Scientist: The target is a putative lactoylglutathione lyase from Nostocales.

Target sequence: MTFTINISPVLLVYDFERSLVFYDATMTALSFPRCKNFEANGMREAQYCLDEDSDSKVLSLIETRDLPGTTQLFTSLSSFPAKNQSAVDTFFAAAIANGATEIEKPGLREDNYYSTSVKDLDGNHIGAFWRNSN

Starting minibinder: MSLTIKSPKQQMAFVYAYLYKLLYKYGVKSVKKDMEKLLEAAKKGPKAFLREAIKIIRKEKKAYGIKKEDLKDVIELMMTLSDDPEEVENVLNE

A model of the two together, with the target as the first chain:
């Protein structure tokens, strides 16, 4: 069963500072700048948006020092749109350079998508895609 | 931005993350215990997970005065796990 909901992904990350470095690099490849930072009750959150001035979130990172990642019990993929094939390649290269584990190298897929996927530092499945229009 | 959710495990993962964010926002003291119970329920399946998530929300909404508007996202995600989404949505109005 497939659902589509109008809600941005929220990812739990253990090492917030390392994850900021990771996601700043990977999300910059997709032109999604970090737009907001919060702290509430000792929990830090960072948000990435469509642009620096946008309220349109594409991703939130939540610090979770008390609860190490849940990836062994859950599988979730957050795949983000890229502007072109090169942005998908750059996303992957940035992810690997910053400690990601490869799931799928950039490549053409059956539904006219050029895409990649990796596990982040906490085992969250993330990816980037570009739709090959034609 | 839209999330495409393809499996009960993906649905549970997003509910887990959003609930964690909510409980921390309100300074819920039992957040670790609540989330551990939820994780144990996930091992039993998505229906057990959903029931535990509802229990946690009802308890902590009352205890910490969690506002309806702050519950919308997690309830919307939980509705994707339910055979009766309207029953889940009604938790907002309790």

Colleague: Every structure and outcome here is a computed prediction, not a laboratory measurement.

Scientist: If the binder has arginine in place of Tyr18 and lysine in place of Tyr20, do we lose predicted affinity?

Colleague: Yes, predicted affinity falls. Both edits, in the first helix, gain salt bridges, to target Glu45 and Asp66 respectively. But the tyrosines' hydrophobic contacts go, as does a hydrogen bond to the target's Ser8 backbone. The arginine also sits near the like-charged target Lys57, and the binder shifts. Charge seems a poor substitute here.

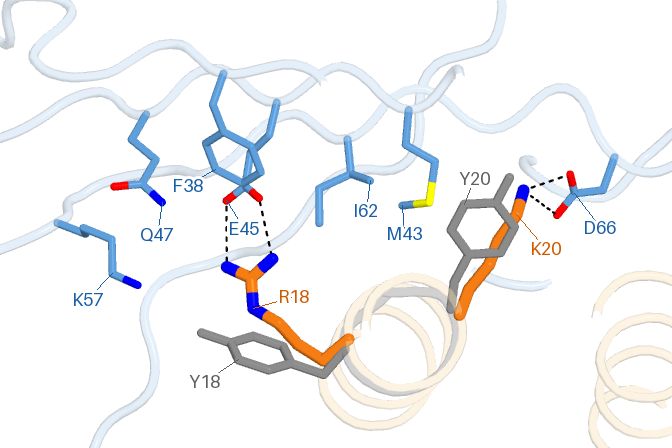
Arginine in place of Tyr18 and lysine in place of Tyr20, old binder overlaid on the new pose, with old side chains gray, new ones orange and target residues, including Glu45, Lys57 and Asp66, blue. These views use one predicted model apiece and draw its polar contacts as dashes; a bond that most other predictions lack is treated as absent in the text.

Scientist: With serine in place of Leu3 and tryptophan in place of Glu76, does the binder hold on any differently?

Colleague: Not really; the predicted hold is about the same, so the start remains the incumbent. On the binder's strand, serine loses leucine's backbone bond to target Ile5 and its packing against target Ile7, Ser8 and Pro9. In the fourth helix, tryptophan keeps target Ile5 but loses Ile7. The contacts don't explain why this is tolerated.

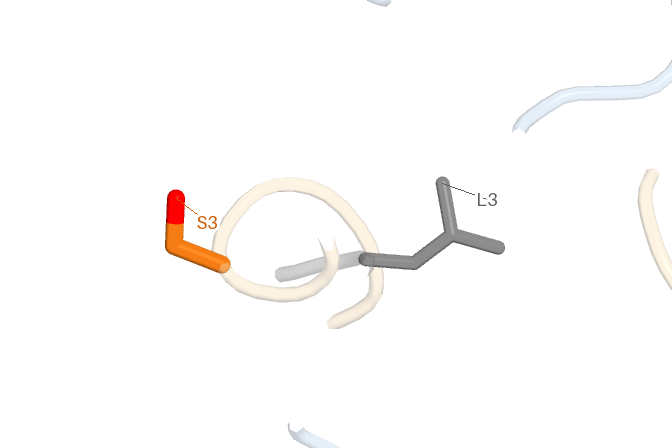
Serine in place of Leu3, old binder overlaid on the new pose, with no target residue near enough to draw.

Scientist: How does phenylalanine in place of Tyr16 fare against the incumbent?

Colleague: It is predicted to fare about equally and isn't kept. Either ring reaches from the first helix to target Leu12, Thr70 and Phe74, so the hydroxyl looks dispensable in this background.

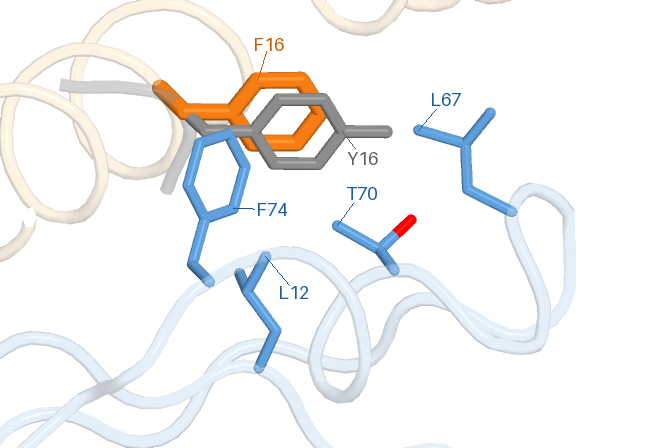
Phenylalanine in place of Tyr16, with target Leu12, Leu67, Thr70 and Phe74.

Scientist: Do we lose predicted affinity with valine in place of the binder's Ile5 and proline in place of Asp73?

Colleague: No, predicted affinity is about level, and the incumbent stays. Valine preserves the strand's backbone bond to target Phe3 but stops packing against target Ile5. Proline, in the fourth helix, only grazes target Ile7, where aspartate rests against it. Neither packing contact appears essential.

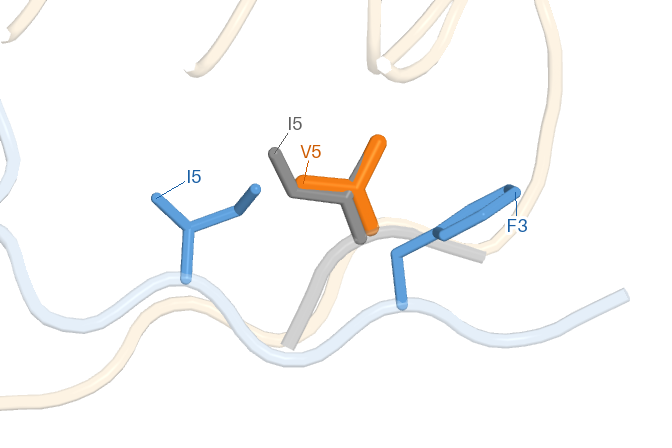
Valine in place of binder Ile5, with target Phe3 and Ile5.

Scientist: Does leucine in place of Tyr20 change the binder's hold?

Colleague: Yes, it is predicted to hold on better and becomes the incumbent. Leucine keeps target Ile62 and Leu67 while giving up Leu12 and Thr64, and binder Lys21 now settles against target Glu45. A compact, nonpolar side chain probably suits this aliphatic patch better than a bulky ring.

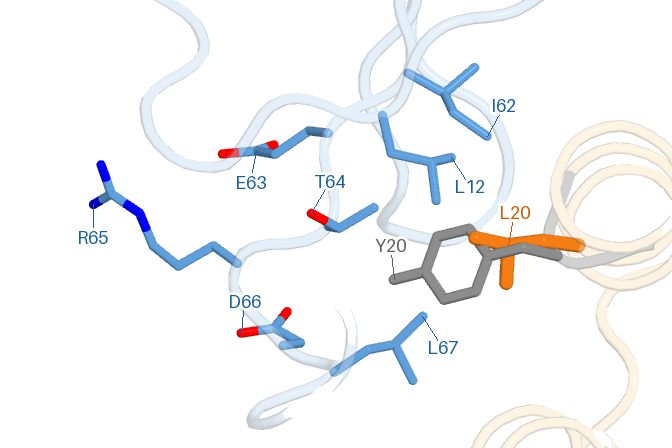
Leucine in place of Tyr20, with target Leu12, Ile62, Thr64 and Leu67.

Scientist: How does the variant with leucine in place of binder Ile5 and glutamine in place of Phe14 fare?

Colleague: It fares far better in the prediction, and both edits carry forward. In the first helix, phenylalanine simply lies against target Pro9 and Ser76, whereas glutamine hydrogen-bonds to target Ser76 and the Val10 backbone. Leucine retains the backbone bond to target Phe3, and binder Thr4 gains a hydrogen bond to target Thr4. The amide plausibly satisfies polar groups that a phenyl ring cannot, but neither edit can take sole credit.

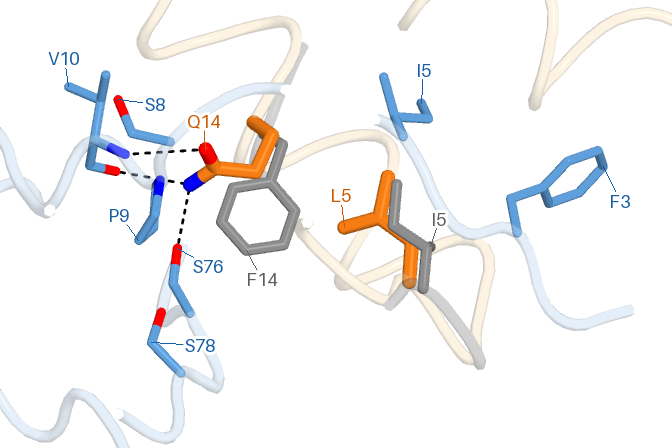
Leucine in place of binder Ile5 and glutamine in place of Phe14, with target Phe3, Pro9, Val10 and Ser76.

Scientist: With tyrosine in place of Leu3 and leucine in place of Tyr18, do we lose predicted affinity?

Colleague: Yes, predicted affinity falls sharply. The new tyrosine packs much like the leucine it replaces, though a backbone bond to target Ile7 goes. Binder Leu18 reaches only target Ile7, losing Val10 and the hydrogen bond to the Ser8 backbone. Its lack of a side-chain donor may contribute.

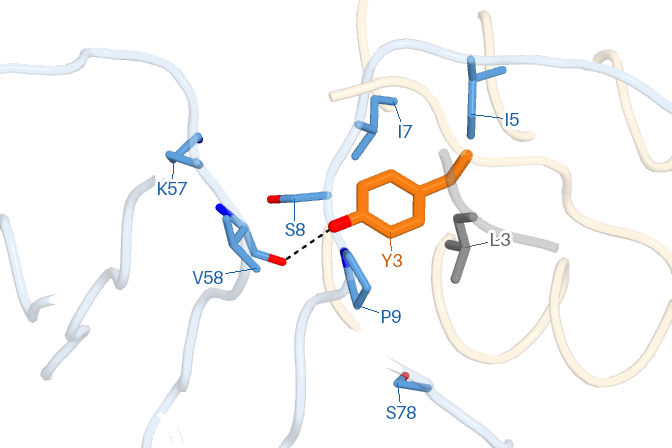
Tyrosine in place of Leu3, with target Ile5, Ile7, Ser8 and Pro9.

Scientist: If we swap in methionine in place of Leu3, does the binder hold on differently?

Colleague: Not really; the modelled hold is much as before, and leucine stays. Methionine, also hydrophobic, covers target Ile7 and Pro9 and adds Ser8. It keeps the backbone bond to target Ile5, though not the one to Ile7.

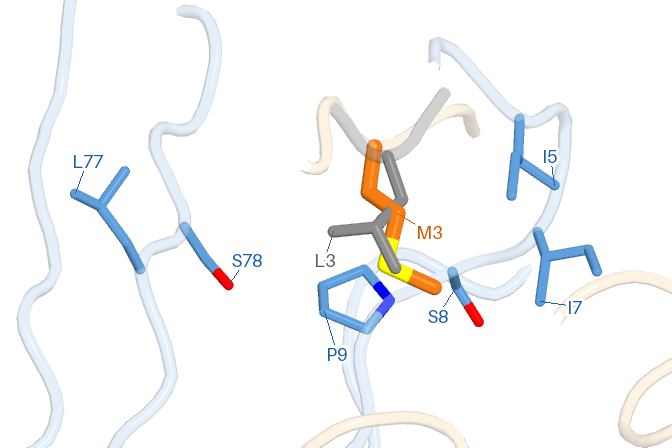
Methionine in place of Leu3, with target Ile5, Ile7, Ser8 and Pro9.

Scientist: Briefly, how do methionine in place of Leu5 and methionine in place of Phe49 fare together?

Colleague: They are predicted to fare worse. Binder Met5 has no stable contact, and the strand loses backbone bonds to target Phe3, Ile5 and Ile7. In the third helix, methionine only brushes target Phe74, where phenylalanine offers an aromatic partner. Either loss could matter.

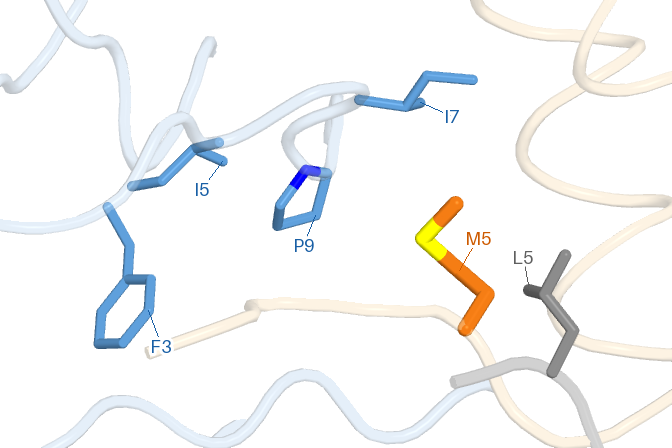
Methionine in place of Leu5, with target Phe3, Ile5, Ile7 and Pro9.

Scientist: Do isoleucine in place of Tyr16 and isoleucine in place of Asp73 cost predicted affinity?

Colleague: Yes, computed affinity drops steeply. Binder Ile73 still meets target Ile7, but Ile16 hardly reaches target Leu12 and leaves Thr70 and Phe74. Binder Phe49 loses target Phe74 too. A short, branched side chain probably cannot span the surface that the ring covers, although the edits aren't separated.

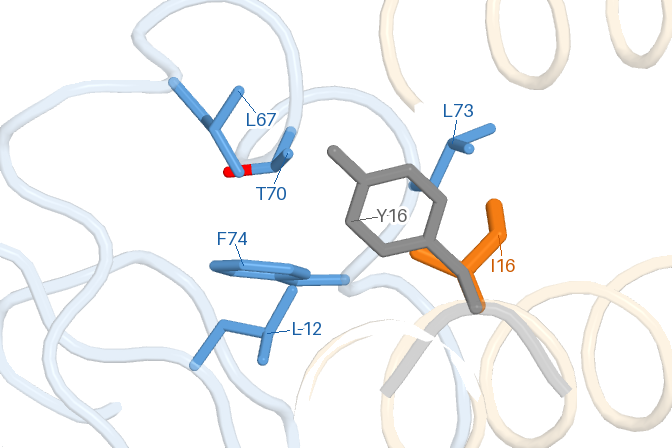
Isoleucine in place of Tyr16, with target Leu12, Thr70 and Phe74.

Scientist: Is the hold any different with alanine in place of Gln14 and lysine in place of Tyr24?

Colleague: Yes, the predicted hold is far weaker. Alanine touches target Val10 but cannot make glutamine's hydrogen bonds. Further along the first helix, lysine keeps target Met43 and gains a salt bridge to Asp66, but loses the packing and backbone hydrogen bond with target Asn41. The binder also shifts, suggesting that one or both original residues help seat it.

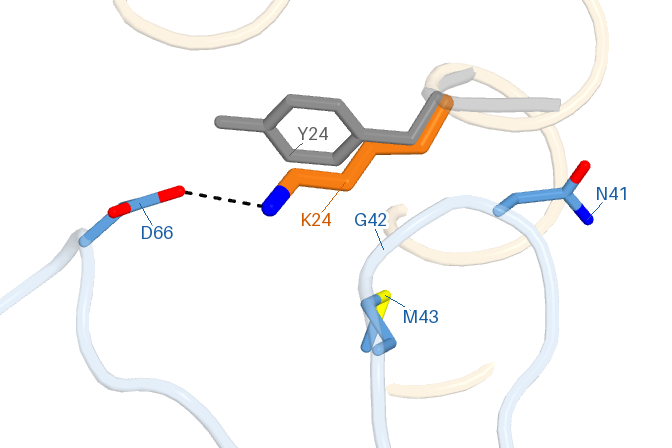
Lysine in place of Tyr24, old binder overlaid on the new pose, with target Asn41, Met43 and Asp66.

Scientist: How does phenylalanine in place of Tyr16 fare on the present incumbent?

Colleague: Here it is predicted to fare worse. The ring keeps target Leu12, Thr70 and Phe74 and adds Leu67, while binder Lys25 loses its backbone hydrogen bond to target Asn41 and binder Lys32 leaves target Leu67. The ring's own contacts don't explain the drop. An edit that is neutral in one background need not be in another.

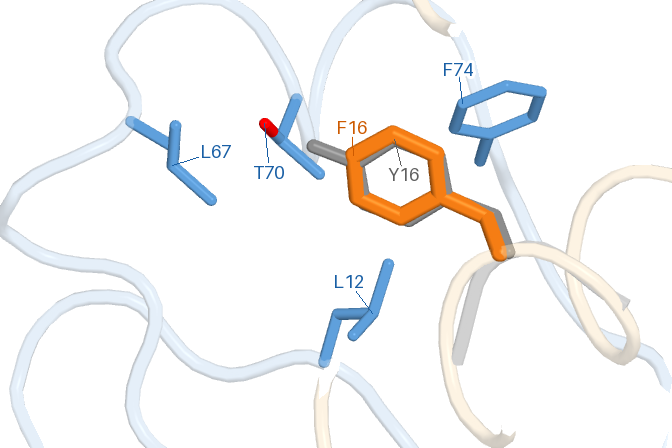
Phenylalanine in place of Tyr16, beside target Leu12, Leu67, Thr70 and Phe74.

Scientist: If we put phenylalanine in place of Leu20 and aspartate in place of Glu76, do we lose predicted affinity?

Colleague: Yes, affinity is expected to fall. Phenylalanine keeps target Met43 and Ile62 but trades Leu67 for Thr64, and the shorter aspartate scarcely reaches target Ile5. Binder Gln14 also loses its bond to target Ser76. This fits a preference for leucine over a ring, though aspartate may share the blame.

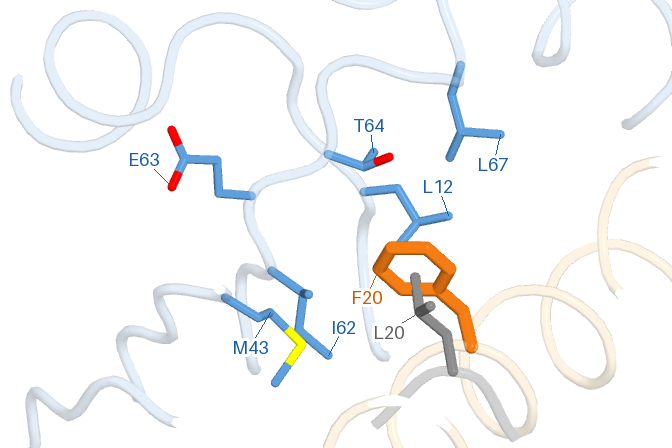
Phenylalanine in place of Leu20, with target Met43, Ile62, Thr64 and Leu67.

Scientist: With phenylalanine in place of Leu5 and glutamine in place of Phe49, does the hold change?

Colleague: Yes, the modelled hold weakens. The new ring lies against target Ile5, Ile7 and Pro9, but the strand loses backbone bonds to target Phe3, Ile5 and Ile7. Glutamine makes only glancing contact with target Phe74. The added packing apparently fails to offset these losses.

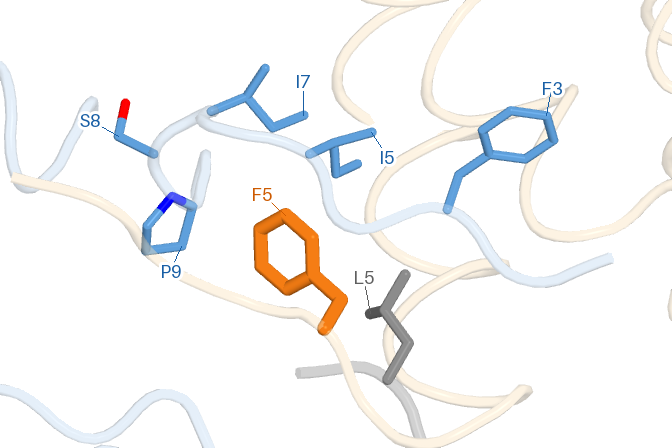
Phenylalanine in place of Leu5, with target Phe3, Ile5, Ile7 and Pro9.

Scientist: How does the variant with histidine in place of Tyr18 and alanine in place of Leu39 fare?

Colleague: It is predicted to fare better and becomes the incumbent. Histidine gives up target Ile7 but keeps Val10 and the hydrogen bond to the Ser8 backbone. Alanine, in the second helix, keeps target Phe74 and drops Leu73. Smaller side chains seem sufficient, but the contacts don't explain the gain or show which edit provides it.

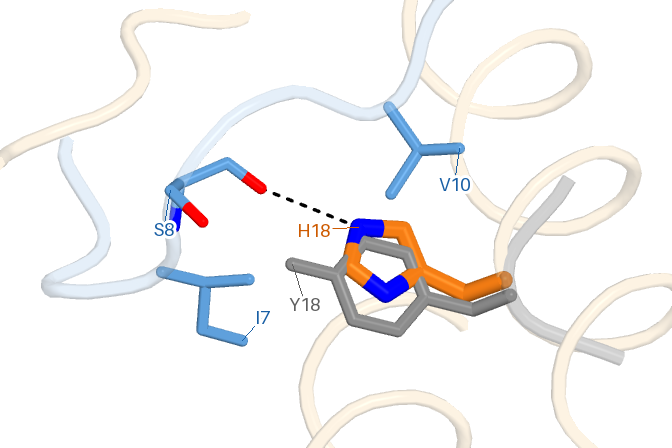
Histidine in place of Tyr18, with target Ile7, Ser8 and Val10.

Scientist: Do we lose predicted affinity with leucine in place of Gln11 and phenylalanine in place of Met12?

Colleague: Yes, predicted affinity falls. In the first helix, phenylalanine makes fuller contact with target Phe74 than methionine does, but leucine abandons glutamine's contact with target Phe3 and only skims target Ile5. That loss may outweigh the gain, although binder Leu5 now leans on target Phe3.

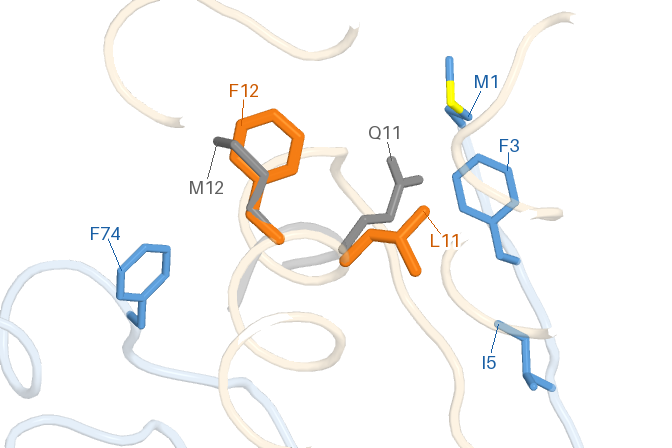
Leucine in place of Gln11 and phenylalanine in place of Met12, with target Phe3, Ile5 and Phe74.

Scientist: Which design ranks best overall?

Colleague: The incumbent, carrying Leu5, Gln14, His18, Leu20 and Ala39. It ranks far above the start, and its interface is predicted with confidence.

Its sequence is: MSLTLKSPKQQMAQVYAHLLKLLYKYGVKSVKKDMEKLAEAAKKGPKAFLREAIKIIRKEKKAYGIKKEDLKDVIELMMTLSDDPEEVENVLNE

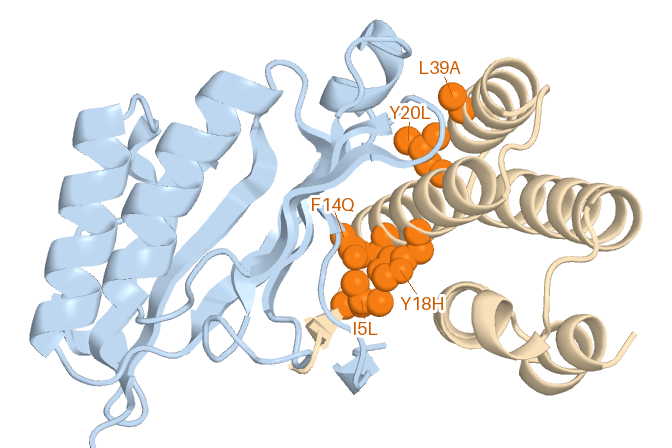
The whole final complex, target pale blue and binder pale orange, with side chains that differ from the start as orange spheres.

Scientist: What does this target want from a binder?

Colleague: The predictions favor a strand that pairs with the target's backbone from Phe3 to Ile7, with leucine at binder position 5, while position 3 is more forgiving. The first helix carries much of the rest. There they favor glutamine at 14 to hydrogen-bond with target Val10 and Ser76, tyrosine at 16 across target Leu12, Thr70 and Phe74, and a hydrogen-bonding ring such as histidine at 18 for the target's Ser8 backbone. Leucine at 20, against target Ile62 and Leu67, is the only gain traced to a single edit.

They also favor keeping binder Gln11, Tyr24 and Phe49 against target Phe3, Met43 and Phe74 respectively. Judging from paired edits, they disfavor positive charges at binder positions 18, 20 and 24, even with new salt bridges, as well as alanine at 14, methionine or phenylalanine at 5, and removing the rings at 16, 18 and 49.